The target is the ATP synthase epsilon chain from Clostridia: MSKFHLTINTPTRKFFEDDVDSVVVKTYDGEIGILKGHEPIVIPVEVGPITIRNDDNVKRAYIAGGFMNVMGDIVEIFSDDALWPEEIDTRRAEEAKMRAEERMRAKKSQEEFIRARAALARAMARLEVAEKGQKAMR

The starting design is a 63-residue minibinder: MDAEELEIILQYIEKFLGNILKAMEDDDDDGDDDNDDDALELYRKILRLYRKLRALFRRRRRQ

This is the structural model for those sequences.
Amino acid sequence: MSKFHLTINTPTRKFFEDDVDSVVVKTYDGEIGILKGHEPIVIPVEVGPITIRNDDNVKRAYIAGGFMNVMGDIVEIFSDDALWPEEIDTRRAEEAKMRAEERMRAKKSQEEFIRARAALARAMARLEVAEKGQKAMR
Amino acid sequence: MDAEELEIILQYIEKFLGNILKAMEDDDDDGDDDNDDDALELYRKILRLYRKLRALFRRRRRQ
């Protein structure tokens, strides 16, 4: 099976580095899957889950959005934040969700609404990733 | 890739580069120098990508 080298970096850590079969990220048009030999491209990545397949091993993580540089045999993802399911504090994510929903209901300005919606998206993405990782906590 | 997407990516890269520099300053406060080498390597790699994309953006804006 053809593999490419995937790295995921935040400003503070090297979150992931390995040879993998595929990676799936969220874009504004939906999800995109990258395989070895994908045409060179740089794409914005939306906040959401990232799914990494290496043989029988499937890993899922949260990323806060960012960008992805695709160079055929090398794929690099850069994001301000990235978390494995076990790193997600679900209580804090639920609180962030509730605060964001309240901010959206306050309707103070269009700019504030957009920021609150982005905060809601981040909180919901973290909760989604943590929920599906619950069985792996053992 | 159109000019609007390229501009969004360039703005994110600029912010991301700044966040790397900030992270290196916090690391120095802890006195651990090994993390600075990794962060500097990341910074240089992304700066190289930034320069390539900025050149592409300028060509697209030349009309």
């Amino acid at each position: 099976m053809s593999k490419f080298h995937l790295t995921i970096n935040t400003p503070t850590r090297k979150f992931f580095e390995d040879d993998v079969d595929s990676v799936v990220v969220k874009t504004y048009d939906g999800e995109i899957g990258i395989l070895k030999g994908h045409e060179p491209i740089v794409i914005p990545v939306e906040v959401g889950p990232i799914t990494i397949r290496n043989d029988d091993n499937v890993k899922r993580a949260y990323i806060a959005g960012g960008f992805m540089n695709v160079m055929g045999d090398i794929v690099e993802i850069f994001s301000d934040d990235a978390l494995w399911p076990e790193e997600i504090d679900t209580r804090r994510a639920e609180e962030a969700k509730m605060r964001a929903e309240e901010r959206m209901r306050a309707k103070k300005s269009q700019e504030e609404f957009i920021r609150a919606r982005a905060a809601l998206a981040r909180a919901m993405a973290r909760l989604e990733v943590a929920e599906k990782g619950q069985k792996a906590m053992r | 890739m159109d000019a609007e997407e390229l501009e969004i990516i360039l703005q994110y890269i600029e912010k991301f580069l700044g966040n790397i520099l900030k992270a290196m300053e916090d690391d120095d406060d802890d006195g651990d120098d090994d993390n600075d080498d990794d962060a500097l390597e990341l910074y240089r790699k992304i700066l190289r990508l930034y320069r390539k994309l900025r050149a592409l953006f300028r060509r697209r804006r030349r009309q």

The site consists of target strands bearing Val42, Pro44, Phe67 and Phe78, together with nearby loops that include Pro11. Target Glu76 and Asp80 add negative charge to this largely nonpolar surface, which the binder meets with two helices.

All structures and binding outcomes here are computed predictions, not experimental measurements. Each variant makes one or more substitutions in the incumbent, the best binder design so far.

## Lys45Leu

What is the expected affinity change for the Lys45Leu variant?

Result: A predicted decrease, so Lys45 stays. On the binder's second helix, this lysine forms a salt bridge with target Glu76. Leucine rests against target Phe78 instead, which apparently does not repay the lost charge pairing.

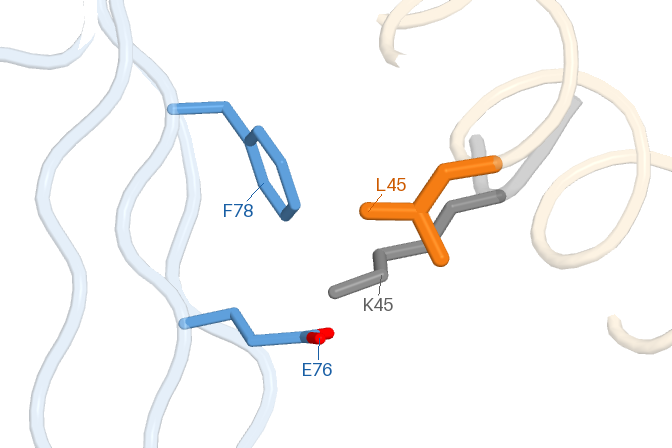
Lys45Leu near target Glu76 and Phe78, with the old side chain gray, the new one orange and target residues blue. In every panel, a dashed line is a polar contact in that particular model; a bond that most other predictions lack is treated as absent in the text.

## Asn19Phe

Could Asn19Phe cost the binder some of its grip on the target?

Result: Yes, the predicted grip loosens greatly, and the incumbent stands. Asn19, on the first helix, touches target Pro11 and hydrogen-bonds to target Asp80. Phenylalanine cannot make that bond and may be too bulky here, but the variant yields no reliable bound structure to check.

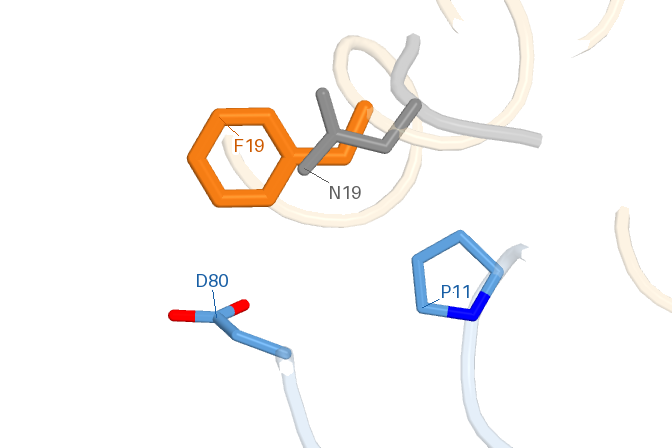
Asn19Phe beside target Pro11 and Asp80.

## Ile46Val

Ile46Val would impair recognition of the target. True?

Result: Not true; recognition is predicted to improve, and this variant becomes the incumbent. Both side chains contact target Phe78 from the second helix, while binder Leu49 now also reaches target Phe67. The smaller valine may let the helix settle more snugly against the two rings.

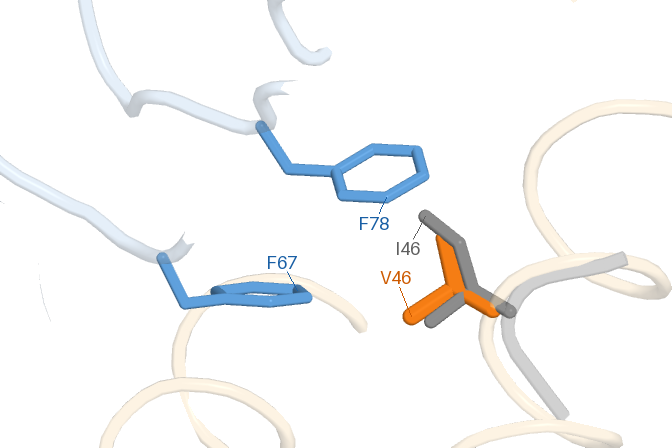
Ile46Val with target Phe67 and Phe78.

## Phe16Ala and Lys45Glu

Is there any binding penalty from Phe16Ala with Lys45Glu?

Result: Yes, a large predicted penalty, so neither is kept. Phe16, on the first helix, nestles among target Thr10, Pro11, Phe67, Phe78 and Ser79, and alanine removes its ring. Glutamate at binder position 45 replaces the partner of target Glu76 with a like charge. The variant cannot be placed with confidence, and either substitution or both could be responsible.

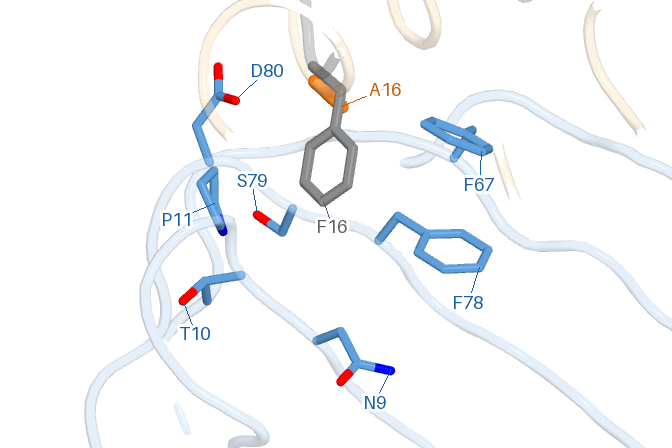
Phe16Ala overlaid on the earlier pose, near target Pro11, Phe67 and Phe78.

## Ile9Leu

Assume Ile9Leu is introduced. Is binding predicted to drop?

Result: No, it is predicted to stay about level, and Ile9 remains. At this first-helix position, leucine keeps the contacts with target Val42 and Pro44 but trades target Ile43 for Phe67. Binder Leu49 also replaces binder Met1 against target Val42. These nonpolar exchanges seem to cancel.

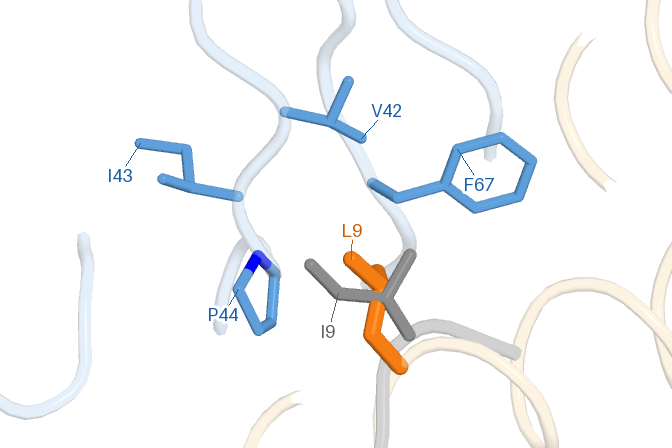
Ile9Leu among target Val42, Ile43, Pro44 and Phe67.

## Val46Phe

How is affinity expected to change with Val46Phe?

Result: It is expected to fall steeply, so Val46 stays. Valine sits against target Phe78, whereas the phenylalanine variant has no dependable binding arrangement. Since valine also outperforms isoleucine, space here is probably limited.

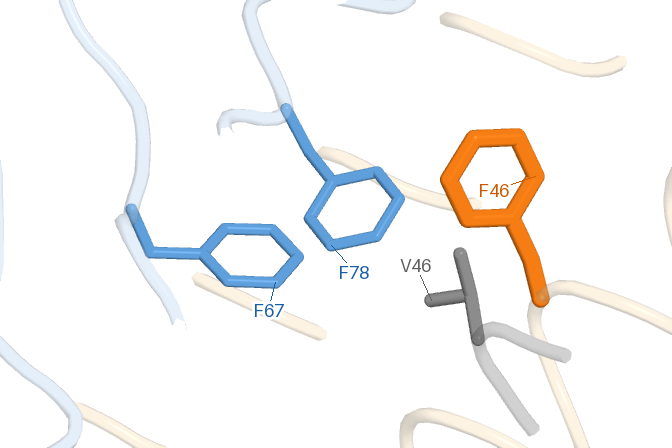
Val46Phe overlaid on the earlier pose, beside target Phe67 and Phe78.

## Tyr12Lys

Could Tyr12Lys loosen the binder's hold on the target?

Result: No, the modelled hold tightens, and Lys12 joins the incumbent. Just before the substitution, this first-helix tyrosine contacts only target Pro44. Lysine touches both Pro44 and Gly66 of the target, although binder Met1 loses target Val42 and binder Ile9 loses target Ile43. A flexible, positive side chain may suit a site with acidic residues nearby, but no new salt bridge appears, so the contacts explain the gain only partly.

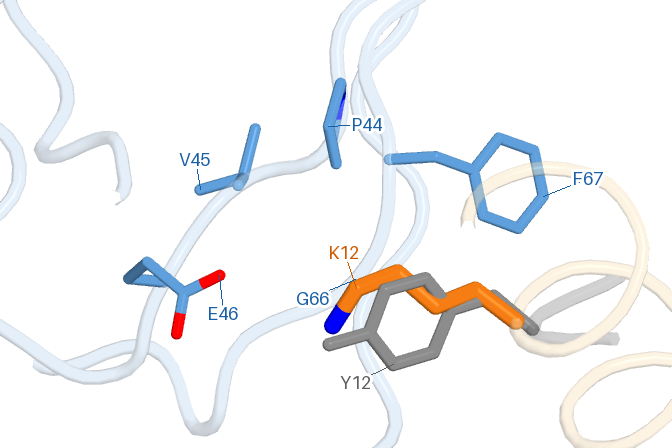
Tyr12Lys near target Pro44, Glu46 and Gly66.

## Phe16Tyr

Phe16Tyr would impair recognition of the target. True?

Result: True, predicted recognition suffers badly, and Phe16 stays. Tyrosine keeps the contacts with target Thr10, Pro11, Phe67, Phe78 and Ser79, and even adds a hydrogen bond to the backbone of target Asn9. The contacts therefore do not explain the loss. Perhaps stripping water from the hydroxyl costs more than the new bond returns.

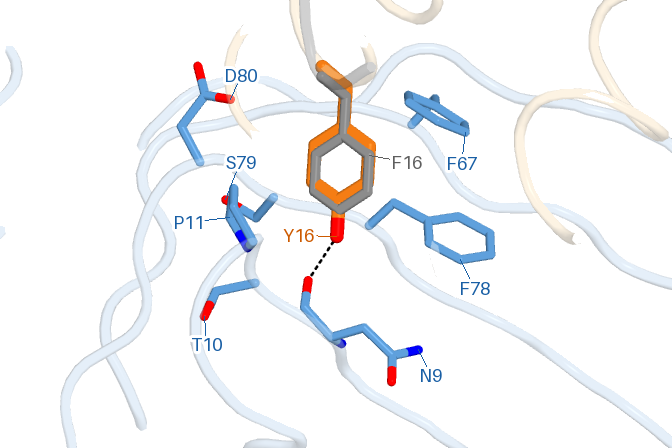
Phe16Tyr among target Asn9, Pro11, Phe67 and Phe78.

## Ile9Leu in the Lys12 background

Does Ile9Leu carry a binding penalty now that the binder has Lys12?

Result: None to speak of is predicted, and no bonus either, so the incumbent stands. Isoleucine here touches target Val42 and Pro44, and leucine adds target Ile43 and Phe67. Touching more residues does not necessarily improve a design.

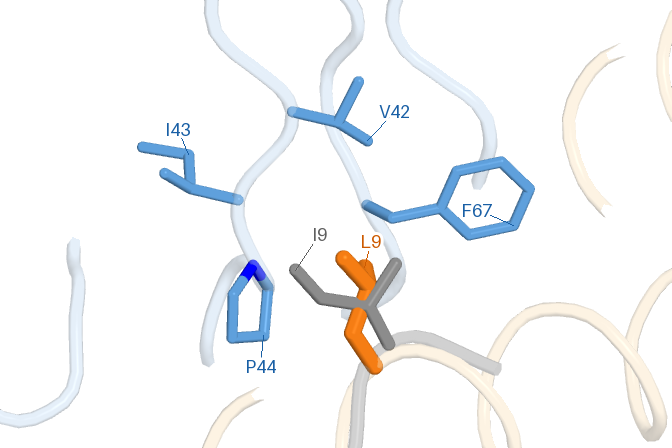
Ile9Leu beside target Val42, Ile43, Pro44 and Phe67.

## Phe16Gln

Suppose Phe16Gln is introduced. Is binding predicted to drop?

Result: Yes, it is predicted to drop sharply, and the variant is set aside. Glutamine puts a polar amide where the ring met target Pro11, Phe67 and Phe78. No trustworthy complex emerges, plausibly because an amide cannot replace that nonpolar packing.

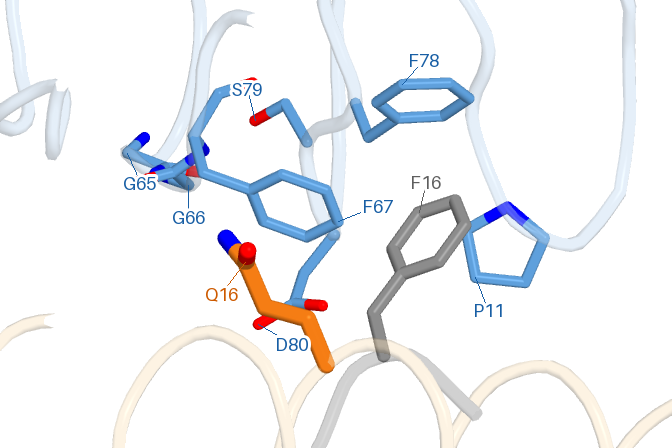
Phe16Gln overlaid on the earlier pose, near target Pro11, Phe67 and Phe78.

## Phe16Met

What affinity change is expected from Phe16Met?

Result: A large predicted decrease, leaving the incumbent in place. Methionine loses target Thr10 but retains the ring's other partners, and binder Lys45 gains contact with target Phe78. So modest a shift hardly accounts for the outcome, though a flexible chain may fill this space less well than a flat ring.

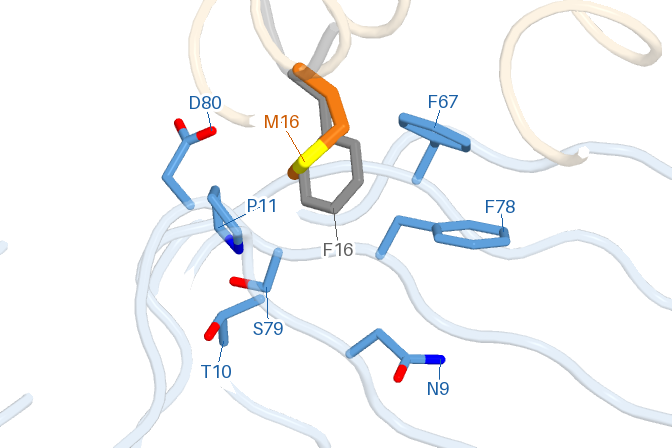
Phe16Met among target Thr10, Pro11, Phe67 and Phe78.

## Phe16Leu

Could Phe16Leu cost the binder some grip?

Result: Yes, the computed grip weakens greatly, so Phe16 is retained. Leucine replaces the ring lying against target Phe67 and Phe78 with a shorter, branched group, and the binder's placement becomes uncertain. Hydrophobicity alone appears insufficient here.

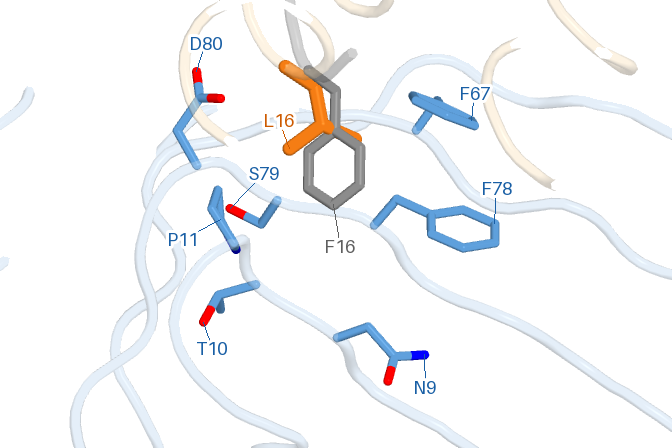
Phe16Leu overlaid on the earlier pose, with target Pro11, Phe67 and Phe78.

## Ile9Pro

Ile9Pro would impair recognition of the target. True?

Result: True, recognition is predicted to worsen, and Ile9 stays. Proline keeps target Pro44 but loses target Val42, while binder Ile8 picks up contact with that same Pro44. Besides its shorter reach, proline lacks a backbone amide hydrogen and may disturb the first helix.

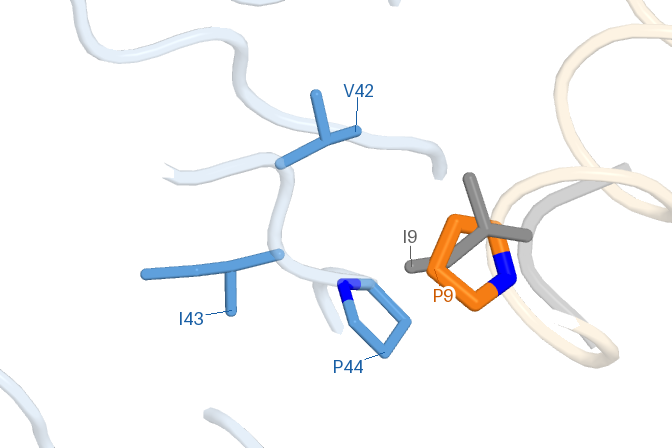
Ile9Pro beside target Val42, Ile43 and Pro44.

## Met1Lys and Phe16Tyr

Any binding penalty from Met1Lys with Phe16Tyr?

Result: Yes, a heavy one is predicted, and neither is adopted. Met1, in the binder's opening loop, only grazes target Val42, whereas binder Phe16 is surrounded by target residues. The variant's contacts cannot be assigned reliably. Phe16Tyr alone causes a large predicted loss and could explain this one, leaving the effect of Met1Lys unknown.

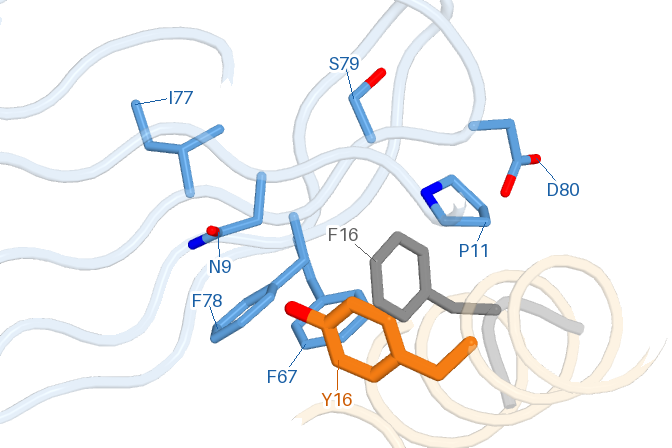
Phe16Tyr overlaid on the earlier pose, near target Asn9, Pro11, Phe67 and Phe78.

## Asn19Leu and Arg60Lys

Assume Asn19Leu and Arg60Lys are introduced together. Is binding predicted to drop?

Result: No, it is predicted to rise, and both enter the incumbent. Binder Leu19 gives up the hydrogen bond to target Asp80 but lies against both that residue and target Pro11. Binder Ile8 gains target Pro44, and binder Ala23 loses target Pro11. Position 60, on the second helix, makes no lasting target contact with either side chain. Leucine is thus the likelier contributor, perhaps fitting where phenylalanine is too large, but no variant isolates it.

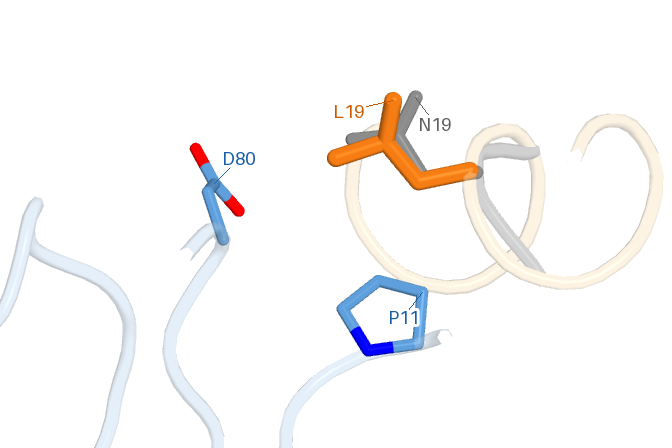
Asn19Leu with target Pro11 and Asp80.

## Leu19Ala and Leu49Ile

What is the expected affinity change for Leu19Ala with Leu49Ile?

Result: A predicted decrease, so both leucines stay. Alanine still touches target Pro11 but no longer reaches target Asp80. On the second helix, Ile49 keeps target Asn69 while exchanging target Phe67 for Phe78. Binder Ile8 also loses target Pro44, and binder Lys15 loses target Asp80. Reduced packing is a plausible cause, though the two substitutions' effects cannot be separated.

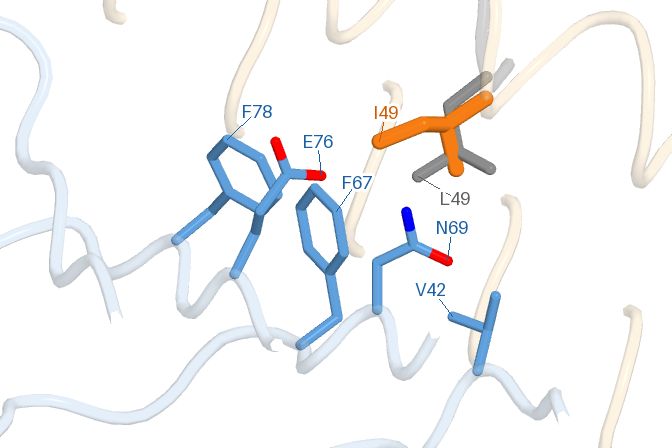
Leu49Ile near target Phe67, Asn69 and Phe78.

## What the target wants

The best design carries Tyr12Lys, Asn19Leu, Ile46Val and Arg60Lys, and is predicted to bind far better than the start: MDAEELEIILQKIEKFLGLILKAMEDDDDDGDDDNDDDALELYRKVLRLYRKLRALFRRKRRQ

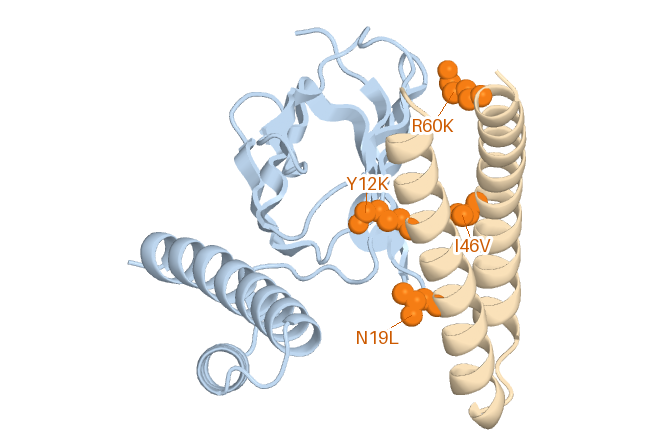
The final complex, with the target pale blue, the binder pale orange and side chains that differ from the start as orange spheres.

The predictions favor an interface built around binder Phe16, set among target Pro11, Phe67 and Phe78. Elsewhere on the first helix, they favor isoleucine or leucine at position 9 against target Val42 and Pro44, lysine over tyrosine at 12, and probably leucine at 19. On the second helix, they favor a small valine at 46 against target Phe78 and, less certainly, leucine at 49 against target Phe67.

Binder Ile13, Ile20, Leu42 and Leu53 extend the nonpolar face, though none is varied here. Binder Lys45 and Lys15 form salt bridges with target Glu76 and Asp80 respectively, and substitutions support only the first, since Lys15 is untested.

The predictions argue against replacing binder Phe16, even with tyrosine or another hydrophobic residue. They also disfavor a bulky phenylalanine at 19 or 46, proline at 9, and giving up the positive charge at 45.